# Fitting a helical minibinder to gibberellin regulated protein

The site on gibberellin regulated protein posed a problem of mixed chemistry. Its helices displayed aromatic and aliphatic side chains among asparagines and lysines, so a binder had to cover nonpolar surface while leaving polar groups with partners or access to water. Every structure and binding effect described here was computed, and none was measured.

Target sequence: MLSEKAKELENPSGPIHKEGGEGSLTIGQCPAACNVRCSATSHKKPCLFYCNYCCNKCLCVPSGTYGHKEECPCYNNWKTQEGGPKCP

Starting minibinder, 78 residues: GMSKKELKREIKKALKILEKLAKEAEKMPELKQNAEYQIEMAKTALNDPKMPKEEVADILSFAIRAIRYIRRKLKAAQ

Computed backbone of the complex, before any changes:
């Protein structure tokens, strides 16, 4: 059973970003969008992991198998500890 | 806020719920797949001691939202 404190995390406070393509997907659509996004890479498992992470955060996945991150500014904003892009 | 240890405890609870939901959604491939990706993220958070706390908290938040979403879809399909 989830704690009351954890249940607070279900509903993030504050305004939702409405710019660009953010919010264009439902959470149920993220796996299919990421399957397409990660279809060209030999590193499929890490691609799918971070694509689904970023899609759950942004509800948007850029078109194609690479690039076009300007379509999803939230997706484009996340960086690894070393400064490279987190979202494929 | 919650500590990383507290977050991981809640992720373990969410993981158990998600595993049950994936079985219940066996005949609904989209819901099952969504649950399975949430399960994978949850397991990664539990198994990676270097994962930043913010990312662990995000994974818990995603799992909780997905549990609510999947339960609503399963109920609607009855």
């Amino acid at each position: 059973m989830l704690s009351e404190k954890a249940k607070e995390l279900e509903n993030p406070s504050g305004p939702i970003h409405k710019e660009g393509g953010e919010g264009s997907l439902t959470i149920g659509q993220c796996p299919a969008a990421c399957n397409v996004r990660c279809s060209a890479t030999s590193h499929k498992k890490p691609c799918l992991f971070y694509c689904n992470y970023c899609c759950n955060k942004c509800l948007c996945v850029p078109s194609g198998t690479y690039g076009h991150k300007e379509e999803c500014p939230c997706y484009n904003n996340w960086k690894t500890q070393e400064g490279g892009p987190k979202c494929p | 806020g919650m500590s990383k240890k507290e977050l991981k405890r809640e992720i373990k609870k969410a993981l158990k719920i998600l595993e049950k939901l994936a079985k219940e959604a066996e005949k609904m491939p989209e819901l099952k797949q969504n649950a399975e990706y949430q399960i994978e993220m949850a397991k990664t958070a539990l198994n990676d001691p270097k994962m930043p706390k913010e990312e662990v908290a995000d994974i818990l938040s995603f799992a909780i939202r997905a549990i609510r979403y999947i339960r609503r879809k399963l109920k609607a399909a009855q």

In the starting model, binder helices 2 and 3 lay against target Pro31, Phe49, Tyr53 and their neighbours, while helix 1 and part of helix 3 met the target's N-terminal segment. Each mutant was made from, and compared with, the running best, initially this design. All replacements were in the binder.

## 1. Position 68

Consider histidine in place of Arg68, which tended to leave predicted binding alone. On helix 3, arginine had formed a salt bridge with target Glu10, whereas histidine hydrogen-bonded to it and rested against it. The full positive charge seemed unnecessary. The starting design remained the running best.

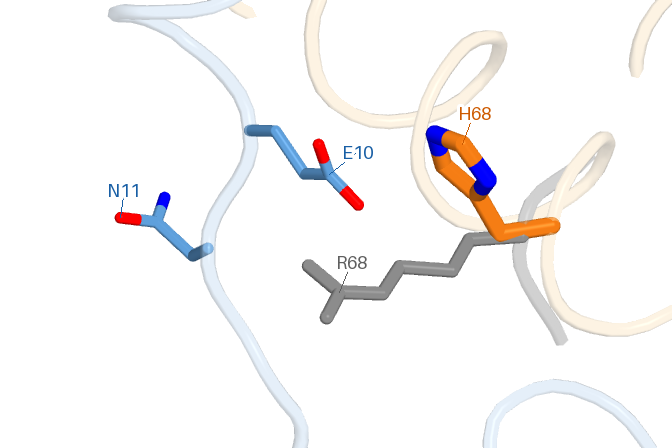
Histidine (orange) in place of Arg68 (gray), beside target Glu10 and Asn11 (blue). In every panel, a dashed line is a polar contact in that particular model; the text counts only contacts that most of the models share.

## 2. Position 44

When it came to valine in place of Thr44, modelled binding stayed where it was. These similarly shaped side chains both leaned from helix 2 onto target Phe49, suggesting that the hydroxyl mattered little. Threonine stayed.

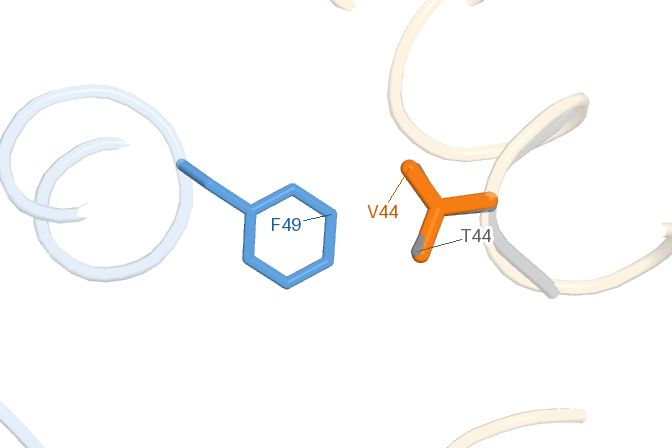
Valine in place of Thr44, beside target Phe49.

## 3. Positions 55, 58 and 61

Arginine in place of Glu55, alanine in place of Asp58 and asparagine in place of Ser61 brought a large predicted loss in complex formation. The two helix 3 acids had touched target Tyr53 and paired with target Lys86 and Lys57, respectively, while serine had hydrogen-bonded to the backbone of target Leu9.

The mutant could not be placed reliably, so its contacts were unknown, and it was discarded. Reversing one charge and removing another near lysines plausibly hurt, although no replacement was isolated.

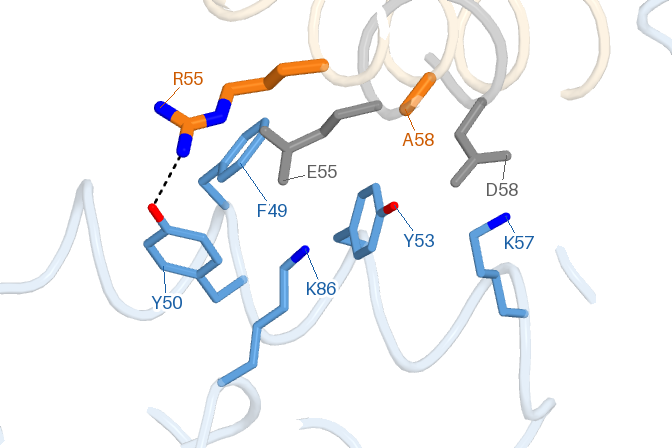
Alanine in place of Asp58 and arginine in place of Glu55, with target Tyr53, Lys57 and Lys86.

## 4. Position 13

With tyrosine in place of Lys13, the modelled interface was about as stable as before. The helix 1 lysine had hydrogen-bonded to the backbone of target Met1 and lain against target Leu2. Tyrosine only grazed both, suggesting that these contacts contributed little. Lysine was retained.

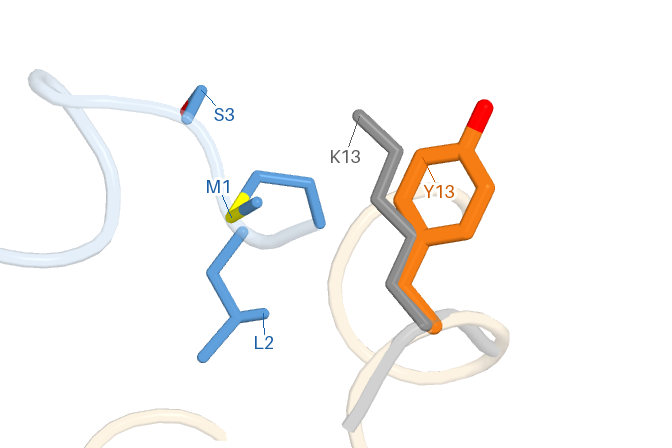
Tyrosine in place of Lys13, near target Met1, Leu2 and Ser3.

## 5. Positions 7 and 68

Tyrosine in place of Leu7, with histidine in place of Arg68, probably made no difference to predicted binding. Tyrosine on helix 1 made fuller contact with target Leu9, while histidine touched target Glu10 without the salt bridge. Neither was carried forward.

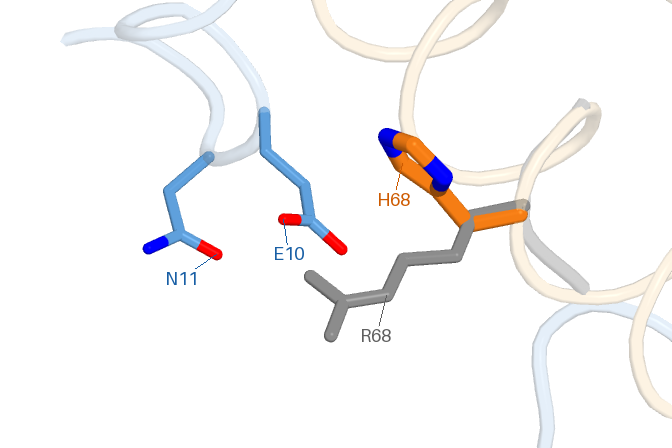
Histidine in place of Arg68, near target Glu10 and Asn11.

## 6. Position 34

Consider leucine in place of Asn34, which improved predicted binding. From helix 2, asparagine had scarcely reached target Ile27, Gly28 and Pro31, whereas leucine settled against Ile27 and Pro31. A hydrocarbon side chain probably suited this nonpolar patch better than an amide, which is costly to withdraw from water. This mutant became the running best.

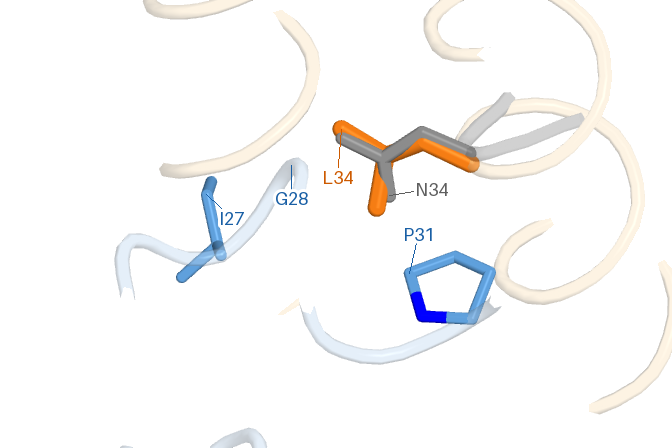
Leucine in place of Asn34, with target Ile27, Gly28 and Pro31.

## 7. Positions 1 and 62

With tyrosine in place of Gly1 and glutamine in place of Phe62, computed binding got worse. At the binder's tip, a backbone hydrogen bond to target Lys5 disappeared. On helix 3, phenylalanine had touched target Pro12, Tyr53, Asn56 and Lys57. Glutamine hydrogen-bonded to the Tyr53 backbone but gave up Pro12 and Lys57, and binder Gln38 lost its hydrogen bond to target Asn56.

Removing the broad aromatic face was a plausible cause, though the replacements were not separated. Both were dropped.

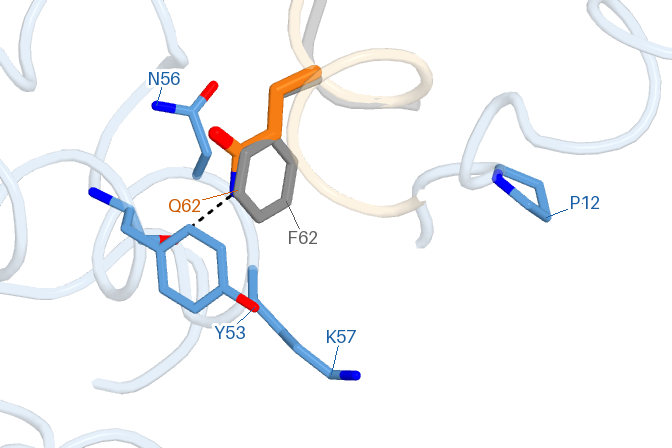
Glutamine in place of Phe62, with target Pro12, Tyr53, Asn56 and Lys57.

## 8. Position 65

Glutamate in place of Arg65 had no clear consequence for predicted complex formation. This helix 3 position kept its contact with target Ile27 but lost target Pro12 and a hydrogen bond to the backbone of target Asn56. Even charge reversal appeared tolerable here, but arginine stayed.

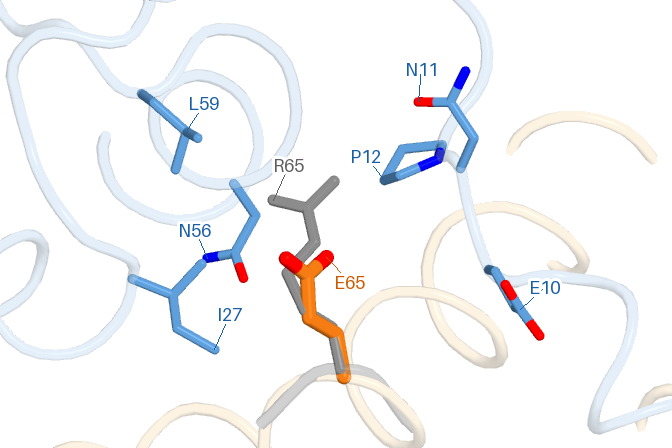
Glutamate in place of Arg65, near target Pro12, Ile27 and Asn56.

## 9. Positions 33 and 62

With methionine in place of Gln33 and tyrosine in place of Phe62, the interface was predicted to be more stable. Methionine on helix 2 kept glutamine's contact with target Pro31 but lost its hydrogen bond to target Asn35. Tyrosine preserved the ring's contacts with target Tyr53, Asn56 and Lys57, lost target Pro12, and added a hydrogen bond to the Tyr53 backbone.

Either a less polar neighbour for the proline or the new bond could have helped. Both replacements entered the running best.

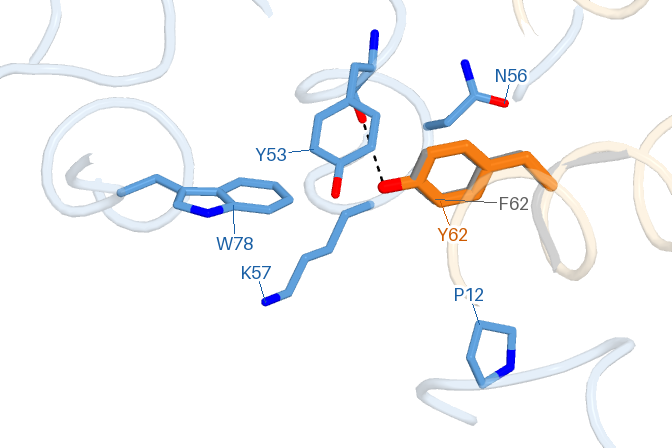
Tyrosine in place of Phe62, with target Tyr53, Asn56 and Lys57.

## 10. Positions 37 and 65

Phenylalanine in place of Tyr37, with leucine in place of Arg65, impaired modelled binding. On helix 2, phenylalanine lost tyrosine's hydrogen bond to target Asn35 and its contact with target Pro31. Leucine lost the bond to the backbone of target Asn56 and only brushed target Ile27. These uncompensated losses may have added up, and the mutant was set aside.

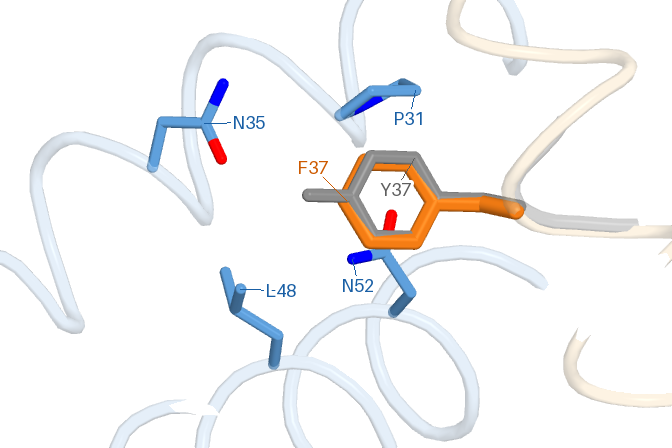
Phenylalanine in place of Tyr37, with target Pro31, Asn35, Leu48 and Asn52.

## 11. Position 58

Consider asparagine in place of Asp58, which left predicted binding much the same. The amide preserved the packing and hydrogen bond with target Tyr53 and added hydrogen bonds to target Ser13. The charge seemed dispensable, and the extra bonds brought no evident benefit. The running best was unchanged.

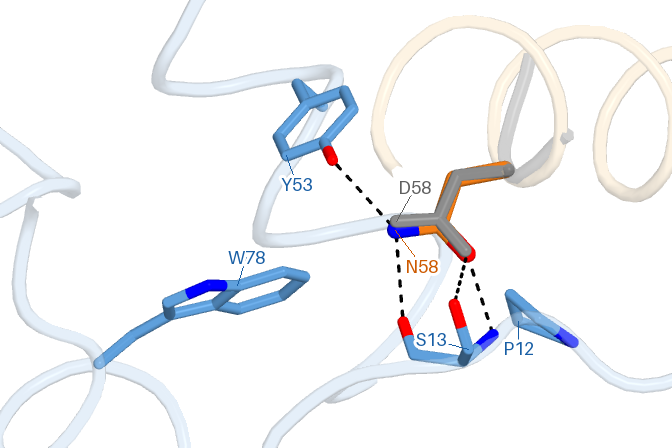
Asparagine in place of Asp58, near target Ser13 and Tyr53.

## 12. Position 44

When valine in place of Thr44 was tried on the newer running best, computed binding again stayed level. Either residue touched target Phe49, consistent with shape mattering more than polarity here. Threonine was kept.

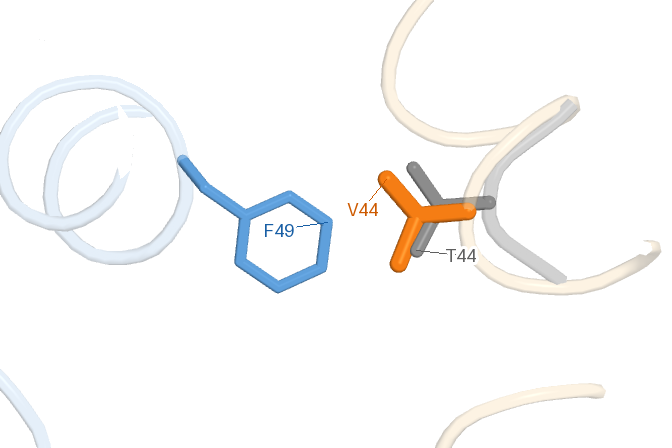
Valine in place of Thr44, with target Phe49.

## 13. Position 37

Methionine in place of Tyr37 brought a predicted gain in complex formation. It kept contact with target Pro31 and Asn52 but gave up target Leu48 and the hydrogen bond to target Asn35. Nearby, binder Met33 gained contact with target Ala32. A slimmer, flexible side chain may have let helix 2 sit more comfortably. This mutant became the running best.

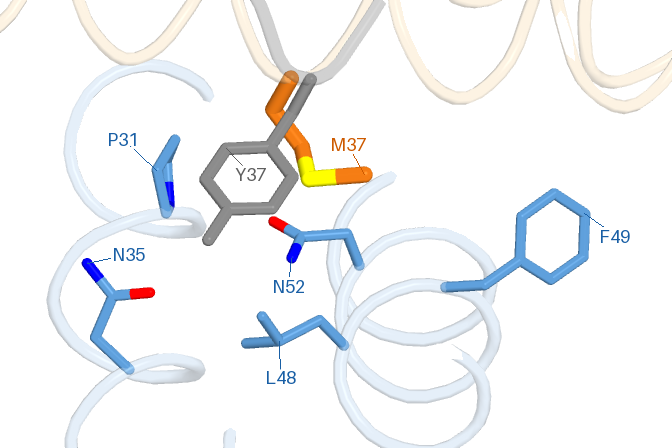
Methionine in place of Tyr37, with target Pro31, Asn35, Leu48 and Asn52.

## 14. Position 62

With phenylalanine in place of Tyr62, the modelled interface was about as stable as before. The hydrogen bond to the backbone of target Tyr53 vanished, but the ring added contacts with target Pro12 and Lys57, and binder Asp58 regained its salt bridge to that lysine. The hydroxyl therefore seemed inessential in this setting. Tyrosine stayed.

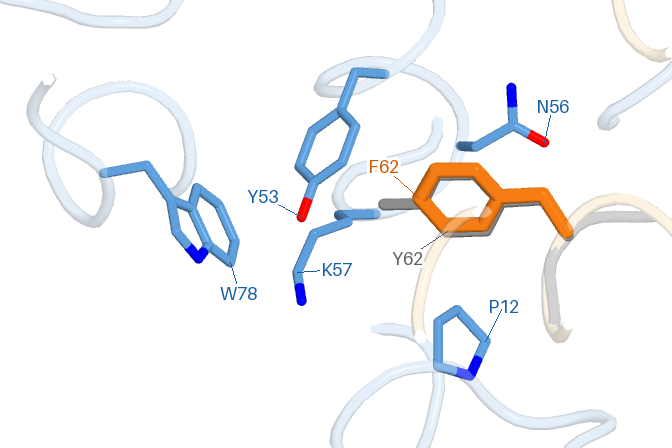
Phenylalanine in place of Tyr62, with target Pro12, Tyr53, Asn56 and Lys57.

## 15. Positions 34, 54 and 65

Asparagine in place of Leu34, tyrosine in place of Glu54 and tryptophan in place of Arg65 greatly impaired predicted binding. Asparagine surrendered leucine's close fit against target Ile27, Gly28 and Pro31. Tryptophan left target Ile27 and Asn56 to lie along target Asn11, Pro12 and Gly14, while tyrosine on helix 3 hydrogen-bonded to target Lys86.

Undoing the gain isolated in mutant 6 probably explained part of the loss. Nothing was carried forward.

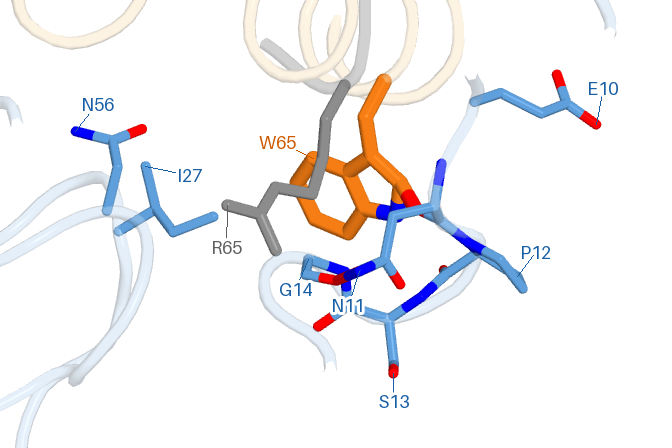
Tryptophan in place of Arg65, near target Asn11, Pro12, Gly14, Ile27 and Asn56.

## 16. Positions 2, 10 and 33

Consider arginine in place of Met2, glutamine in place of Glu10 and glutamate in place of Met33, which together left predicted binding about level. The first two, in the opening loop and helix 1, let go of target Ser3, Lys5 and Ala6. Glutamate at position 33 kept target Pro31 but lost target Ala32.

The target's N-terminal segment again seemed to contribute little, and position 33 apparently tolerated a charge. The running best stood.

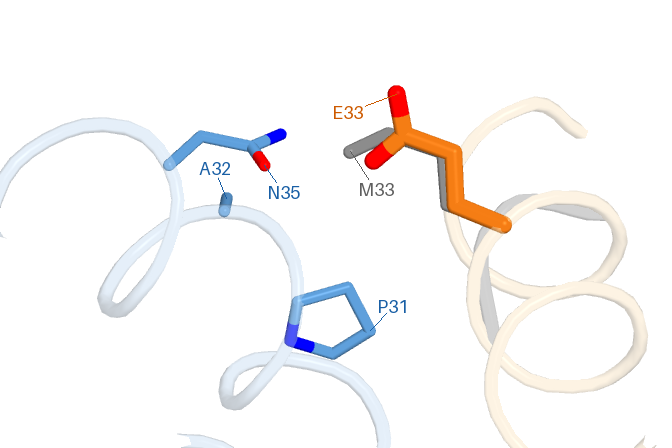
Glutamate in place of Met33, with target Pro31, Ala32 and Asn35.

## 17. Positions 15, 58 and 60

When it came to alanine in place of Leu15, asparagine in place of Asp58 and glutamate in place of Leu60, computed binding got better. Position 15 on helix 1 had no lasting target contact before or after, asparagine maintained the hold on target Tyr53, and glutamate on helix 3 abandoned target Leu9. Binder Tyr69 gained packing and a hydrogen bond with target Thr26, while hydrogen bonds to target Ser3 disappeared.

These contacts did not clearly explain the gain, and asparagine alone had earlier been neutral. All three replacements joined the running best.

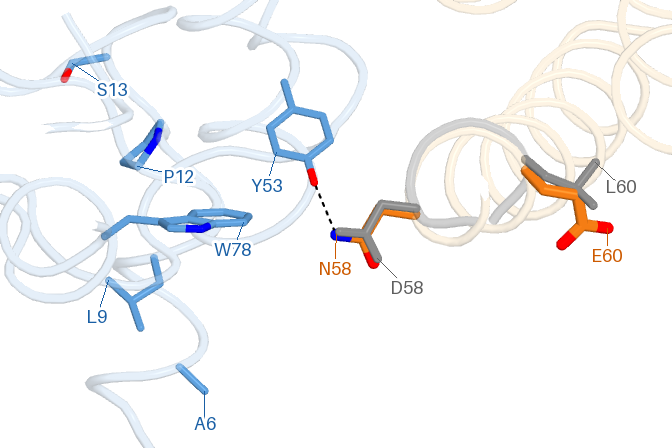
Asparagine in place of Asp58 and glutamate in place of Leu60, with target Leu9, Ser13 and Tyr53.

## 18. Positions 44, 46 and 62

Valine in place of Thr44, isoleucine in place of Leu46 and phenylalanine in place of Tyr62 brought a predicted loss in complex formation. Valine still touched target Phe49, and position 46 on helix 2 remained without a stable target partner. Phenylalanine lost the bond to the backbone of target Tyr53, and binder Leu34 slipped off target Gly28.

Valine and phenylalanine had each been neutral in earlier designs, so isoleucine, a poorer helix former than leucine, or the combination may have been responsible. None was kept.

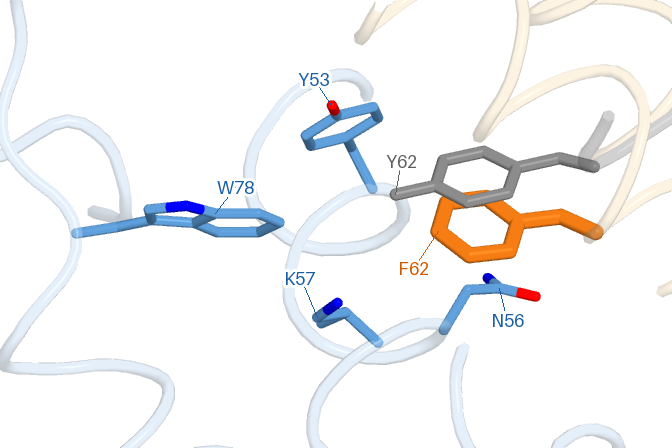
Phenylalanine in place of Tyr62, near target Tyr53, Asn56 and Lys57.

## 19. Positions 37, 41 and 66

With leucine in place of Met37, serine in place of Met41 and aspartate in place of Ala66, the interface was predicted to be far less stable. Both helix 2 methionines had touched target Asn52, Met41 had also covered target Phe49 and Tyr53, and the helix 3 alanine had grazed target Ile27.

No dependable arrangement of the complex emerged. Uncovering the aromatic rings or putting a charge near the isoleucine could have hurt, but the causes could not be separated. The mutant was discarded.

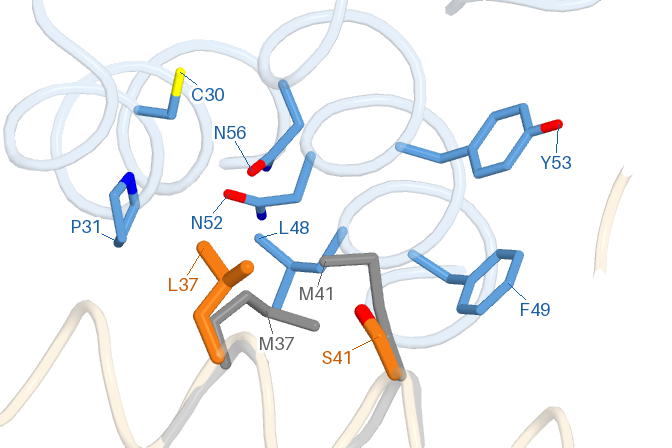
Serine in place of Met41 and leucine in place of Met37, overlaid on the earlier design's pose, with target Phe49, Asn52 and Tyr53.

## What this target wanted from a binder

Mutant 17 was the best overall, with predicted binding far better than at the start. It carried the new residues Ala15, Met33, Leu34, Met37, Asn58, Glu60 and Tyr62, and its interface was modelled with confidence.

Final sequence: GMSKKELKREIKKAAKILEKLAKEAEKMPELKMLAEMQIEMAKTALNDPKMPKEEVANIESYAIRAIRYIRRKLKAAQ

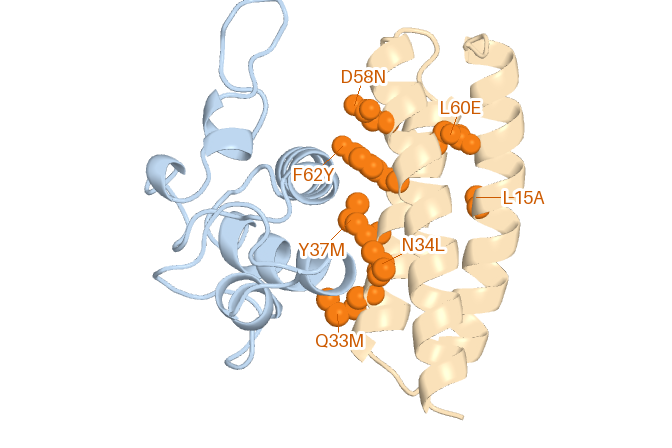
The final complex, with the target pale blue, the binder pale orange and side chains that differ from the start as orange spheres.

The predictions favored a largely nonpolar face on binder helix 2. The clearest evidence supported leucine at position 34, against target Ile27 and Pro31, and methionine at 37, against target Asn52. Binder Met33 lay on target Pro31 and Ala32, Met41 covered target Phe49 and Tyr53, and Gln38 hydrogen-bonded to target Asn56. Threonine or valine served at 44.

On helix 3, they favored an aromatic ring at 62 and a hydrogen-bonding aspartate or asparagine at 58, both against target Tyr53. Binder Glu55 paired with target Lys86, and Tyr69 with target Thr26, although neither was tested alone. Contacts with the target's N-terminal segment appeared expendable.

The predictions disfavored combinations that put small polar residues at binder positions 34 or 41, removed the ring at 62, or stripped both acids from 55 and 58.